# Redesigning a minibinder for a putative pre-16S rRNA nuclease

The target was a putative pre-16S rRNA nuclease from Actinomycetota.

Target sequence: MNRGRRLGIDVGAVRVGVAICDPDGVLATPLLTVRRDVDGGADLRAIAGLVAEHDAVGVVVGLPRTLAGREGLAAEAARGFADALSGVLDVPVELSDERLTTVVATRQLRERGVKGRKQRAVVDQAAAVAILQGWLDARRLG

Starting binder sequence: DEEEEMFRRLTIFVRGVFLQLLRRFRRAVRAGYSREILELFVRMLRYFYNIWMGFYREYLRARREREAREQ

In silico complex, binder last:
Amino acid sequence: MNRGRRLGIDVGAVRVGVAICDPDGVLATPLLTVRRDVDGGADLRAIAGLVAEHDAVGVVVGLPRTLAGREGLAAEAARGFADALSGVLDVPVELSDERLTTVVATRQLRERGVKGRKQRAVVDQAAAVAILQGWLDARRLG
Amino acid sequence: DEEEEMFRRLTIFVRGVFLQLLRRFRRAVRAGYSREILELFVRMLRYFYNIWMGFYREYLRARREREAREQ
Repeated sequence: MNRGRRLGIDVGAVRVGVAICDPDGVLATPLLTVRRDVDGGADLRAIAGLVAEHDAVGVVVGLPRTLAGREGLAAEAARGFADALSGVLDVPVELSDERLTTVVATRQLRERGVKGRKQRAVVDQAAAVAILQGWLDARRLG
Repeated sequence: DEEEEMFRRLTIFVRGVFLQLLRRFRRAVRAGYSREILELFVRMLRYFYNIWMGFYREYLRARREREAREQ
């Protein structure tokens, strides 16, 4: 795995959670949450700004799947987001399978409802962290 | 009470995040990672500990308010 910081992305309907890792790819940490902007692209521009600001060498986008391994509407949204992001970035954008138990738990917590901006940000960023950390763990073993 | 249950669930969730991070930290110490990496772990442990305690305090507040209404 090439050295450098990477971003991890959790694409939600309303919000996008963002995580970042150290240059050695040891630990994913929360970075921020941005608002989804399907029509205007402000979310994509915000992420491109973060890539530039942190000199990121890549971006990892979570790909949600059902327990049976099938893709639904959330997966279509994630693929569309990754495709759009690839169009505006000079660094690779990869999809990562979201069947890790921590990511599933995060989504289950969100489905039950979380009120308050700070509380929602914690949950969204934790999902992004779990996505990026899972990707890092898999590649470190390779 | 919706608020009490929400903060209870958030407390349990962040506690899990913290404990998993702590396990990773212990492994990193044993593996001999650099001081810079270990300091990053410590900063993130402090960050999630503070969130955990904050959600727990909100849970206790909401529980006390519910108990007061039921008396």

Every structure and binding outcome here was computed, not measured in an experiment.

## Trial 1: Arg27 to Phe and Phe55 to His

Changing the binder's Arg27 to Phe and Phe55 to His made the modelled interaction much weaker. Phe55, in the second helix, had rested against the target's Gln119 and Val122, while Arg27, in the first, had no consistent partner. The variant could not be placed reliably on the target. Polar histidine may have been a poor substitute beside valine, but neither change was tested alone.

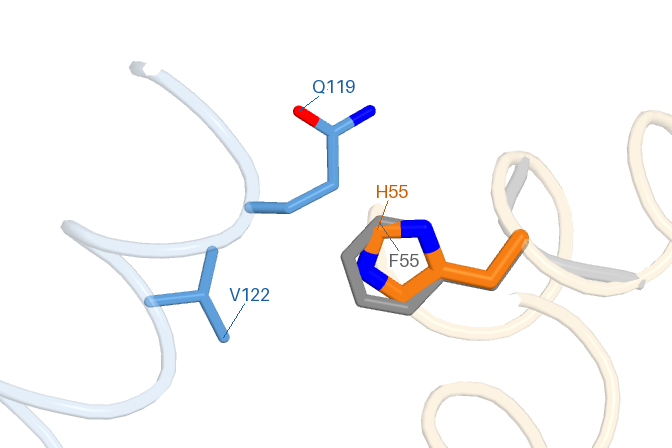
Phe55 to His, overlaid on the earlier pose near target Gln119 and Val122, with the old side chain gray, the new one orange and target residues blue. Only one of the repeated predictions is pictured each time, with dashes for its possible hydrogen bonds; only those that persist from model to model count as bonds in the text.

## Trial 2: Arg24 to Ser

With Arg24 to Ser, the binder was predicted to bind more tightly and became the incumbent, the design on which subsequent changes were made. In the first helix, Arg24 had formed a salt bridge with target Asp137, but also sat near the like charge of target Arg140. Serine kept the packing against target Gln133 and hydrogen-bonded to Asp137, plausibly relieving repulsion.

The pose also shifted, which may have contributed. Among other adjustments, binder Phe13 left the target's Leu109 and picked up its Val103 and Ala127.

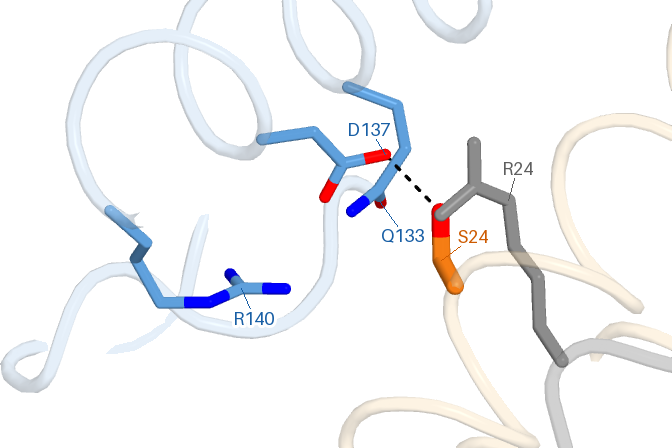
Arg24 to Ser beside target Gln133, Asp137 and Arg140.

## Trial 3: Leu40 to Ile

Leu40 to Ile, in the binder's second helix, sharply reduced predicted binding. Leucine had only grazed Leu27 in a target loop, whereas isoleucine settled against it, so the contacts do not explain the loss. Isoleucine branches closer to the backbone and may have suited the helix less well.

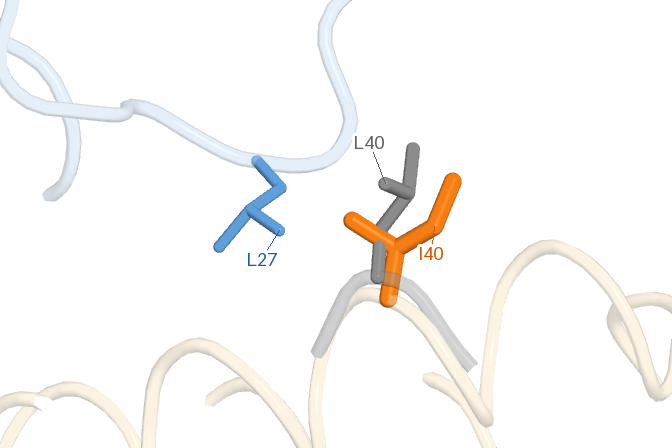
Leu40 to Ile next to target Leu27.

## Trial 4: Ile12 to Gln and Phe41 to Trp

Combining Ile12 to Gln with Phe41 to Trp was expected to give a much weaker binder. In the first helix, Ile12 had brushed target Thr102, and glutamine found no lasting contact. In the second, tryptophan lay against target Val26 and Leu27, as phenylalanine had. Binder Ser24 also lost its packing with target Gln133. The larger ring might have disturbed the fit, although either change could have been responsible.

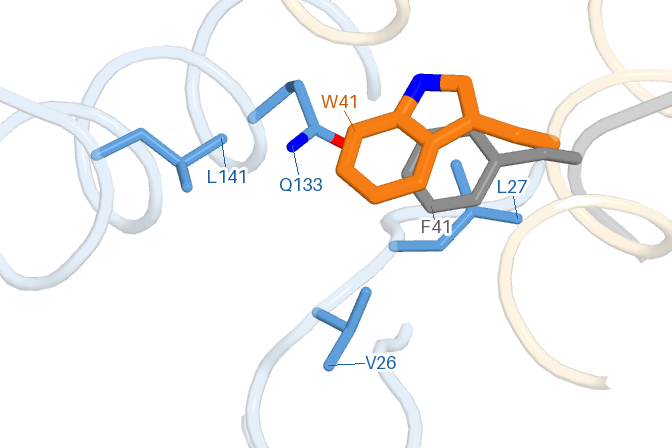
Phe41 to Trp with target Val26, Leu27, Gln133 and Leu141.

## Trial 5: Leu21 to Tyr and Phe41 to Ser

After the binder changes Leu21 to Tyr and Phe41 to Ser, the modelled interaction got far weaker. Leu21, in the first helix, had contacted the target's Val129 and Gln133. Tyrosine kept Val129, reached target Leu27 and hydrogen-bonded to the backbone of target Ala28. Serine, however, gave up Phe41's packing against target Val26 and Leu27, leaving only a faint touch on the latter. Losing that hydrophobic cover may have outweighed the new hydrogen bond.

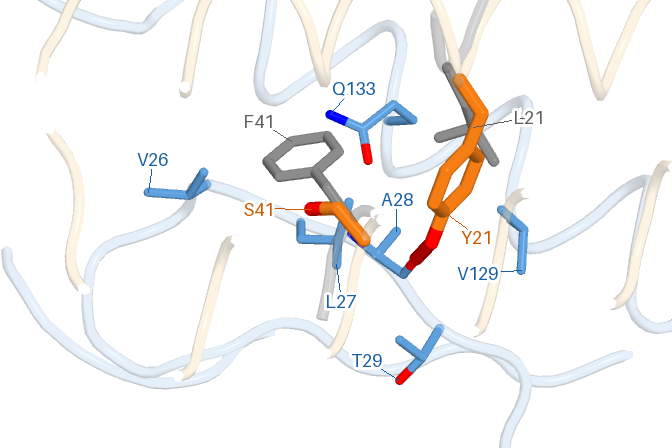
Leu21 to Tyr and Phe41 to Ser among target Val26, Leu27, Ala28, Val129 and Gln133.

## Trial 6: Ser24 to Gln

Taking binder Ser24 to Gln greatly reduced predicted binding. Serine had nestled against target Gln133 while hydrogen-bonding to target Asp137; with glutamine, the binder's position became uncertain. Glutamine can also form hydrogen bonds, so its extra length was the likelier problem.

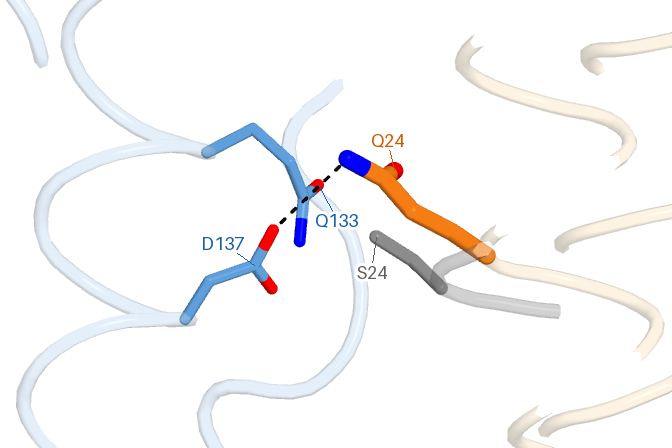
Ser24 to Gln beside target Gln133 and Asp137.

## Trial 7: Gln20 to Tyr and Arg27 to Gln

A binder carrying Gln20 to Tyr and Arg27 to Gln, both in the first helix, was predicted to bind far more weakly. Gln20 had lain against target Ala130 and hydrogen-bonded to its backbone, while Arg27 had skimmed target Asp137 and Leu141. No dependable pose emerged. A bulky tyrosine probably could not reproduce the amide's bond, though its effect was not isolated.

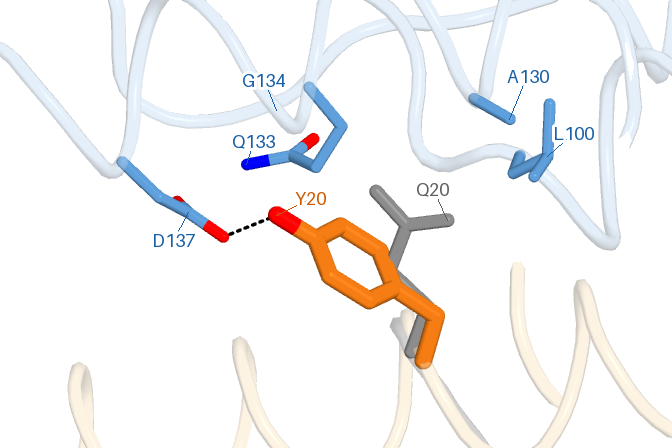
Gln20 to Tyr near target Leu100, Ala130, Gln133, Gly134 and Asp137.

## Trial 8: Leu21 to His and Phe48 to Ala

Leu21 to His together with Phe48 to Ala left the binder's modelled interaction much weaker. Both original side chains had leaned on a target helix, Leu21 at Val129 and Gln133, and Phe48, from the binder's second helix, at Ala126 and Val129. The new contacts could not be established with confidence. Removing a ring and adding polarity may have left this largely nonpolar patch poorly covered.

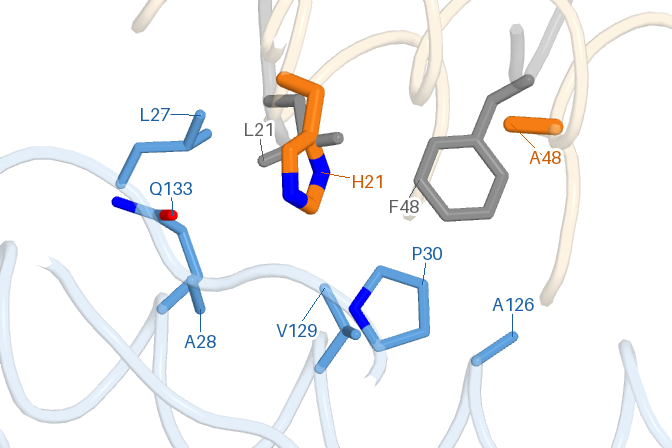
Leu21 to His and Phe48 to Ala with target residues including Ala126, Val129 and Gln133.

## Trial 9: Arg27 to Phe and Glu58 to Gln

Pairing Arg27 to Phe with Glu58 to Gln in the binder reduced predicted binding severely. Arg27 had made only glancing contact with target Asp137 and Leu141, and Glu58, in the second helix, had no regular target partner. The variant's placement was uncertain, and these sparse contacts do not account for so large a loss.

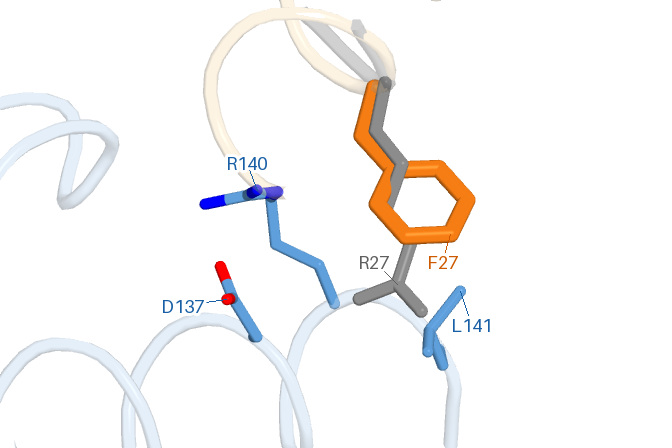
Arg27 to Phe, overlaid on the earlier pose near target Asp137, Arg140 and Leu141.

## Trial 10: Ser24 to His

The Ser24 to His variant was expected to be a far weaker binder. No trustworthy pose showed whether histidine could keep serine's contacts with target Gln133 and Asp137. Arginine, glutamine and histidine had now all fared worse than serine, suggesting that this spot favored a small side chain.

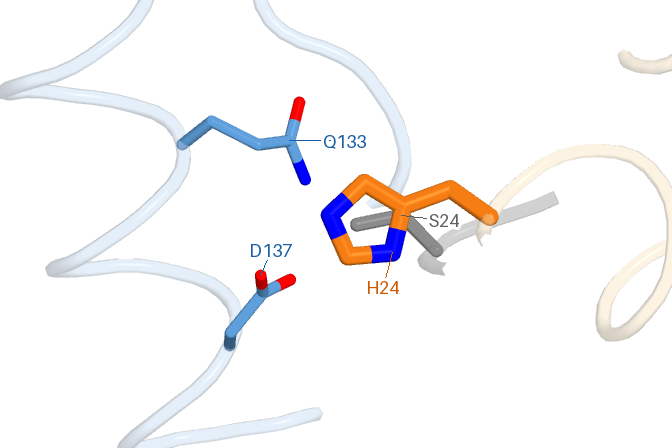
Ser24 to His beside target Gln133 and Asp137.

## Trial 11: Phe7 to His and Phe13 to Ala

Changing Phe7 to His and Phe13 to Ala in the binder's first helix weakened the modelled interaction greatly. Position 7 just reached target Gln119 with either side chain. Phe13, by contrast, had sat among the target's helical residues Thr102, Val103, Thr106, Val123, Ala126 and Ala127, while alanine merely grazed its Thr102, Thr106 and Leu109. The missing ring was probably the main cost. Elsewhere, binder Tyr47 gained a hydrogen bond to target Gln125, and binder Arg27 approached the like charge of target Arg140.

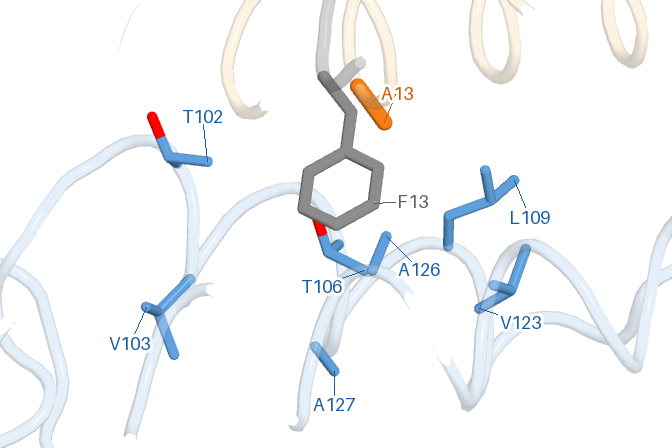
Phe13 to Ala among target Thr102, Val103, Thr106, Leu109, Val123, Ala126 and Ala127.

## Trial 12: Met44 to Gln and Glu58 to Gln

Changing Met44 to Gln and Glu58 to Gln in the binder's second helix improved predicted binding, and both joined Ser24 in the incumbent. Met44 had covered the target's Leu27, Thr29 and Pro30. Glutamine let go of Pro30 but added a hydrogen bond to the backbone of Ala28, in a target strand, while binder Gln58 lightly touched target Gln119. An amide is a natural partner for exposed backbone, so the bond is a plausible explanation, though the credit belongs to the pair.

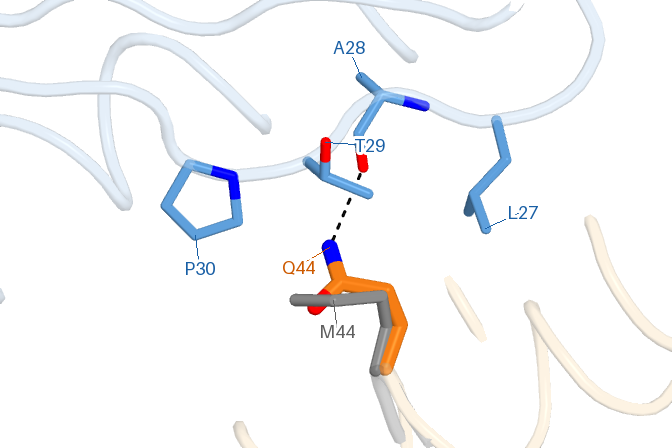
Met44 to Gln alongside target Leu27, Ala28, Thr29 and Pro30.

## Trial 13: Phe13 to Tyr and Leu21 to Lys

With Phe13 to Tyr and Leu21 to Lys, the binder was predicted to bind much more weakly. Phe13 had occupied its pocket around target Val103, Val123 and Ala127, and Leu21 had rested on target Gln133. The variant yielded no reliable arrangement. A hydroxyl in that largely nonpolar pocket could have been costly, as could a charge at position 21.

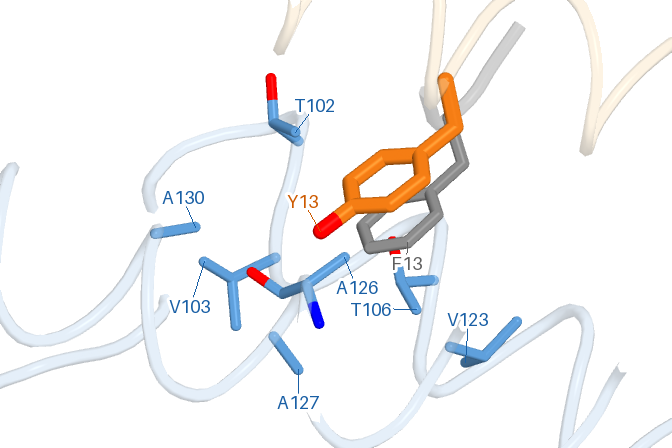
Phe13 to Tyr among target Thr102, Val103, Thr106, Val123, Ala126, Ala127 and Ala130.

## Trial 14: Leu21 to Asn and Leu40 to Ala

The binder changes Leu21 to Asn and Leu40 to Ala made the modelled interaction stronger, and both were carried forward. Asparagine traded leucine's packing against target Gln133 for light contact with target Leu27, Ala28 and Val129. Position 40 still only brushed Leu27.

Meanwhile, binder Gln20 gained packing with target Gln133, and binder Ile37 with target Asp22, while binder Gln44 lost its packing with target Leu27 and Thr29. The smaller side chains may have let the helices settle differently, but the contacts offer no clear cause.

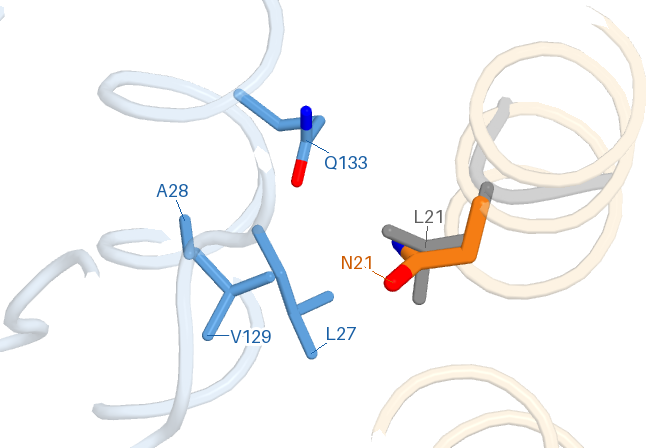
Leu21 to Asn near target Leu27, Ala28, Val129 and Gln133.

## Trial 15: Arg27 to Phe and Tyr33 to Glu

Arg27 to Phe with Tyr33 to Glu left predicted binding essentially unchanged, so the incumbent stayed. Binder Arg27 had by now formed a salt bridge with target Asp137; phenylalanine instead met target Leu141. In the binder's loop, glutamate kept Tyr33's contact with target Val26 but lost its hydrogen bond to target Arg140. New packing may have offset the polar losses. Compared with trials 1 and 9, this suggested that tolerance of Phe27 depended on the surrounding sequence.

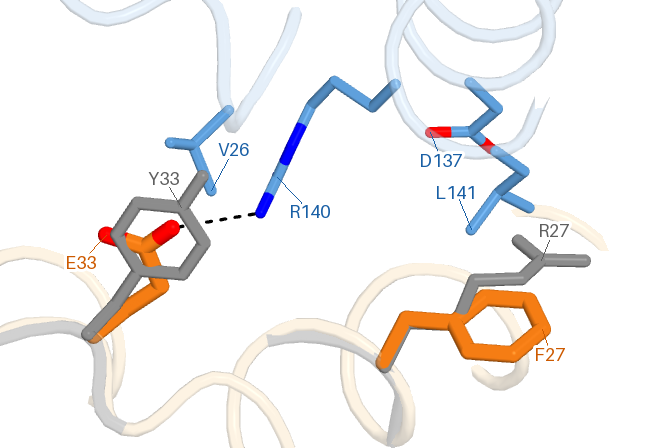
Tyr33 to Glu and Arg27 to Phe with target Val26, Asp137, Arg140 and Leu141.

## Trial 16: Arg9 to Val and Tyr33 to Met

A binder with Arg9 to Val and Tyr33 to Met was predicted to bind about as tightly as the incumbent and was not kept. In the first helix, valine retained arginine's contact with target Leu109 and added target Thr106. Methionine stayed against target Val26 without the hydrogen bond to target Arg140. Binder Gln44 regained target Thr29, while binder Leu10 lost Leu109, so small gains and losses may have cancelled.

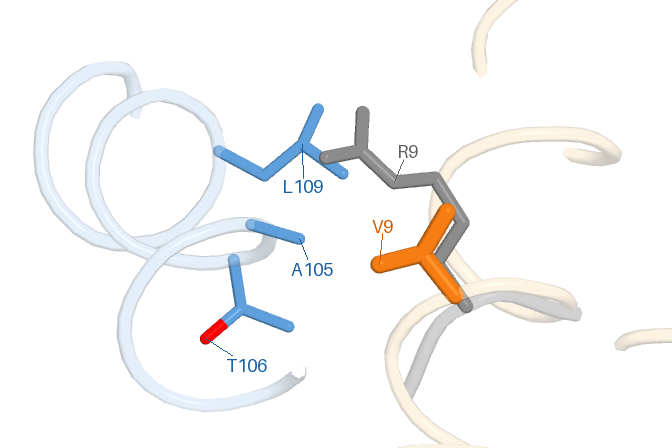
Arg9 to Val near target Ala105, Thr106 and Leu109.

## The final design and what the predictions favor

The best design came from trial 14 and carried Leu21 to Asn, Arg24 to Ser, Leu40 to Ala, Met44 to Gln and Glu58 to Gln. It was predicted to bind far more tightly than the starting design, with a confidently modelled interface.

Final binder sequence: DEEEEMFRRLTIFVRGVFLQNLRSFRRAVRAGYSREILEAFVRQLRYFYNIWMGFYRQYLRARREREAREQ

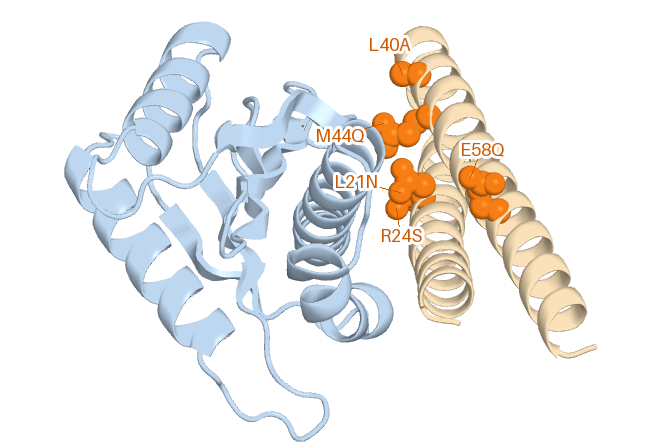
The final complex, with the target pale blue, the binder pale orange and side chains that differ from the start as orange spheres.

The predictions favor a hydrophobic core of contacts: binder Phe13 between the target's helices, Phe41 on the target's Val26 and Leu27, Phe48 on its Ala126 and Val129, and Phe55 on its Gln119 and Val123. Every variant that replaced one of these rings, even with another aromatic, had much weaker predicted binding, although each also carried a second change.

Around that core, they favor neutral hydrogen-bonding side chains. The clearest case is a small serine at binder position 24, facing target Asp137. Glutamines at binder positions 20 and 44 reach the target backbone at Ala130 and Ala28, respectively. Binder Asn21 and Ala40 are favored as a pair, while positions 9 and 33 appear more permissive and position 27 seems to depend on context.

On the binder, the predictions argue against larger residues at 24, isoleucine at 40 and, less certainly, tyrosine at 20 or tyrosine, histidine or lysine at 21.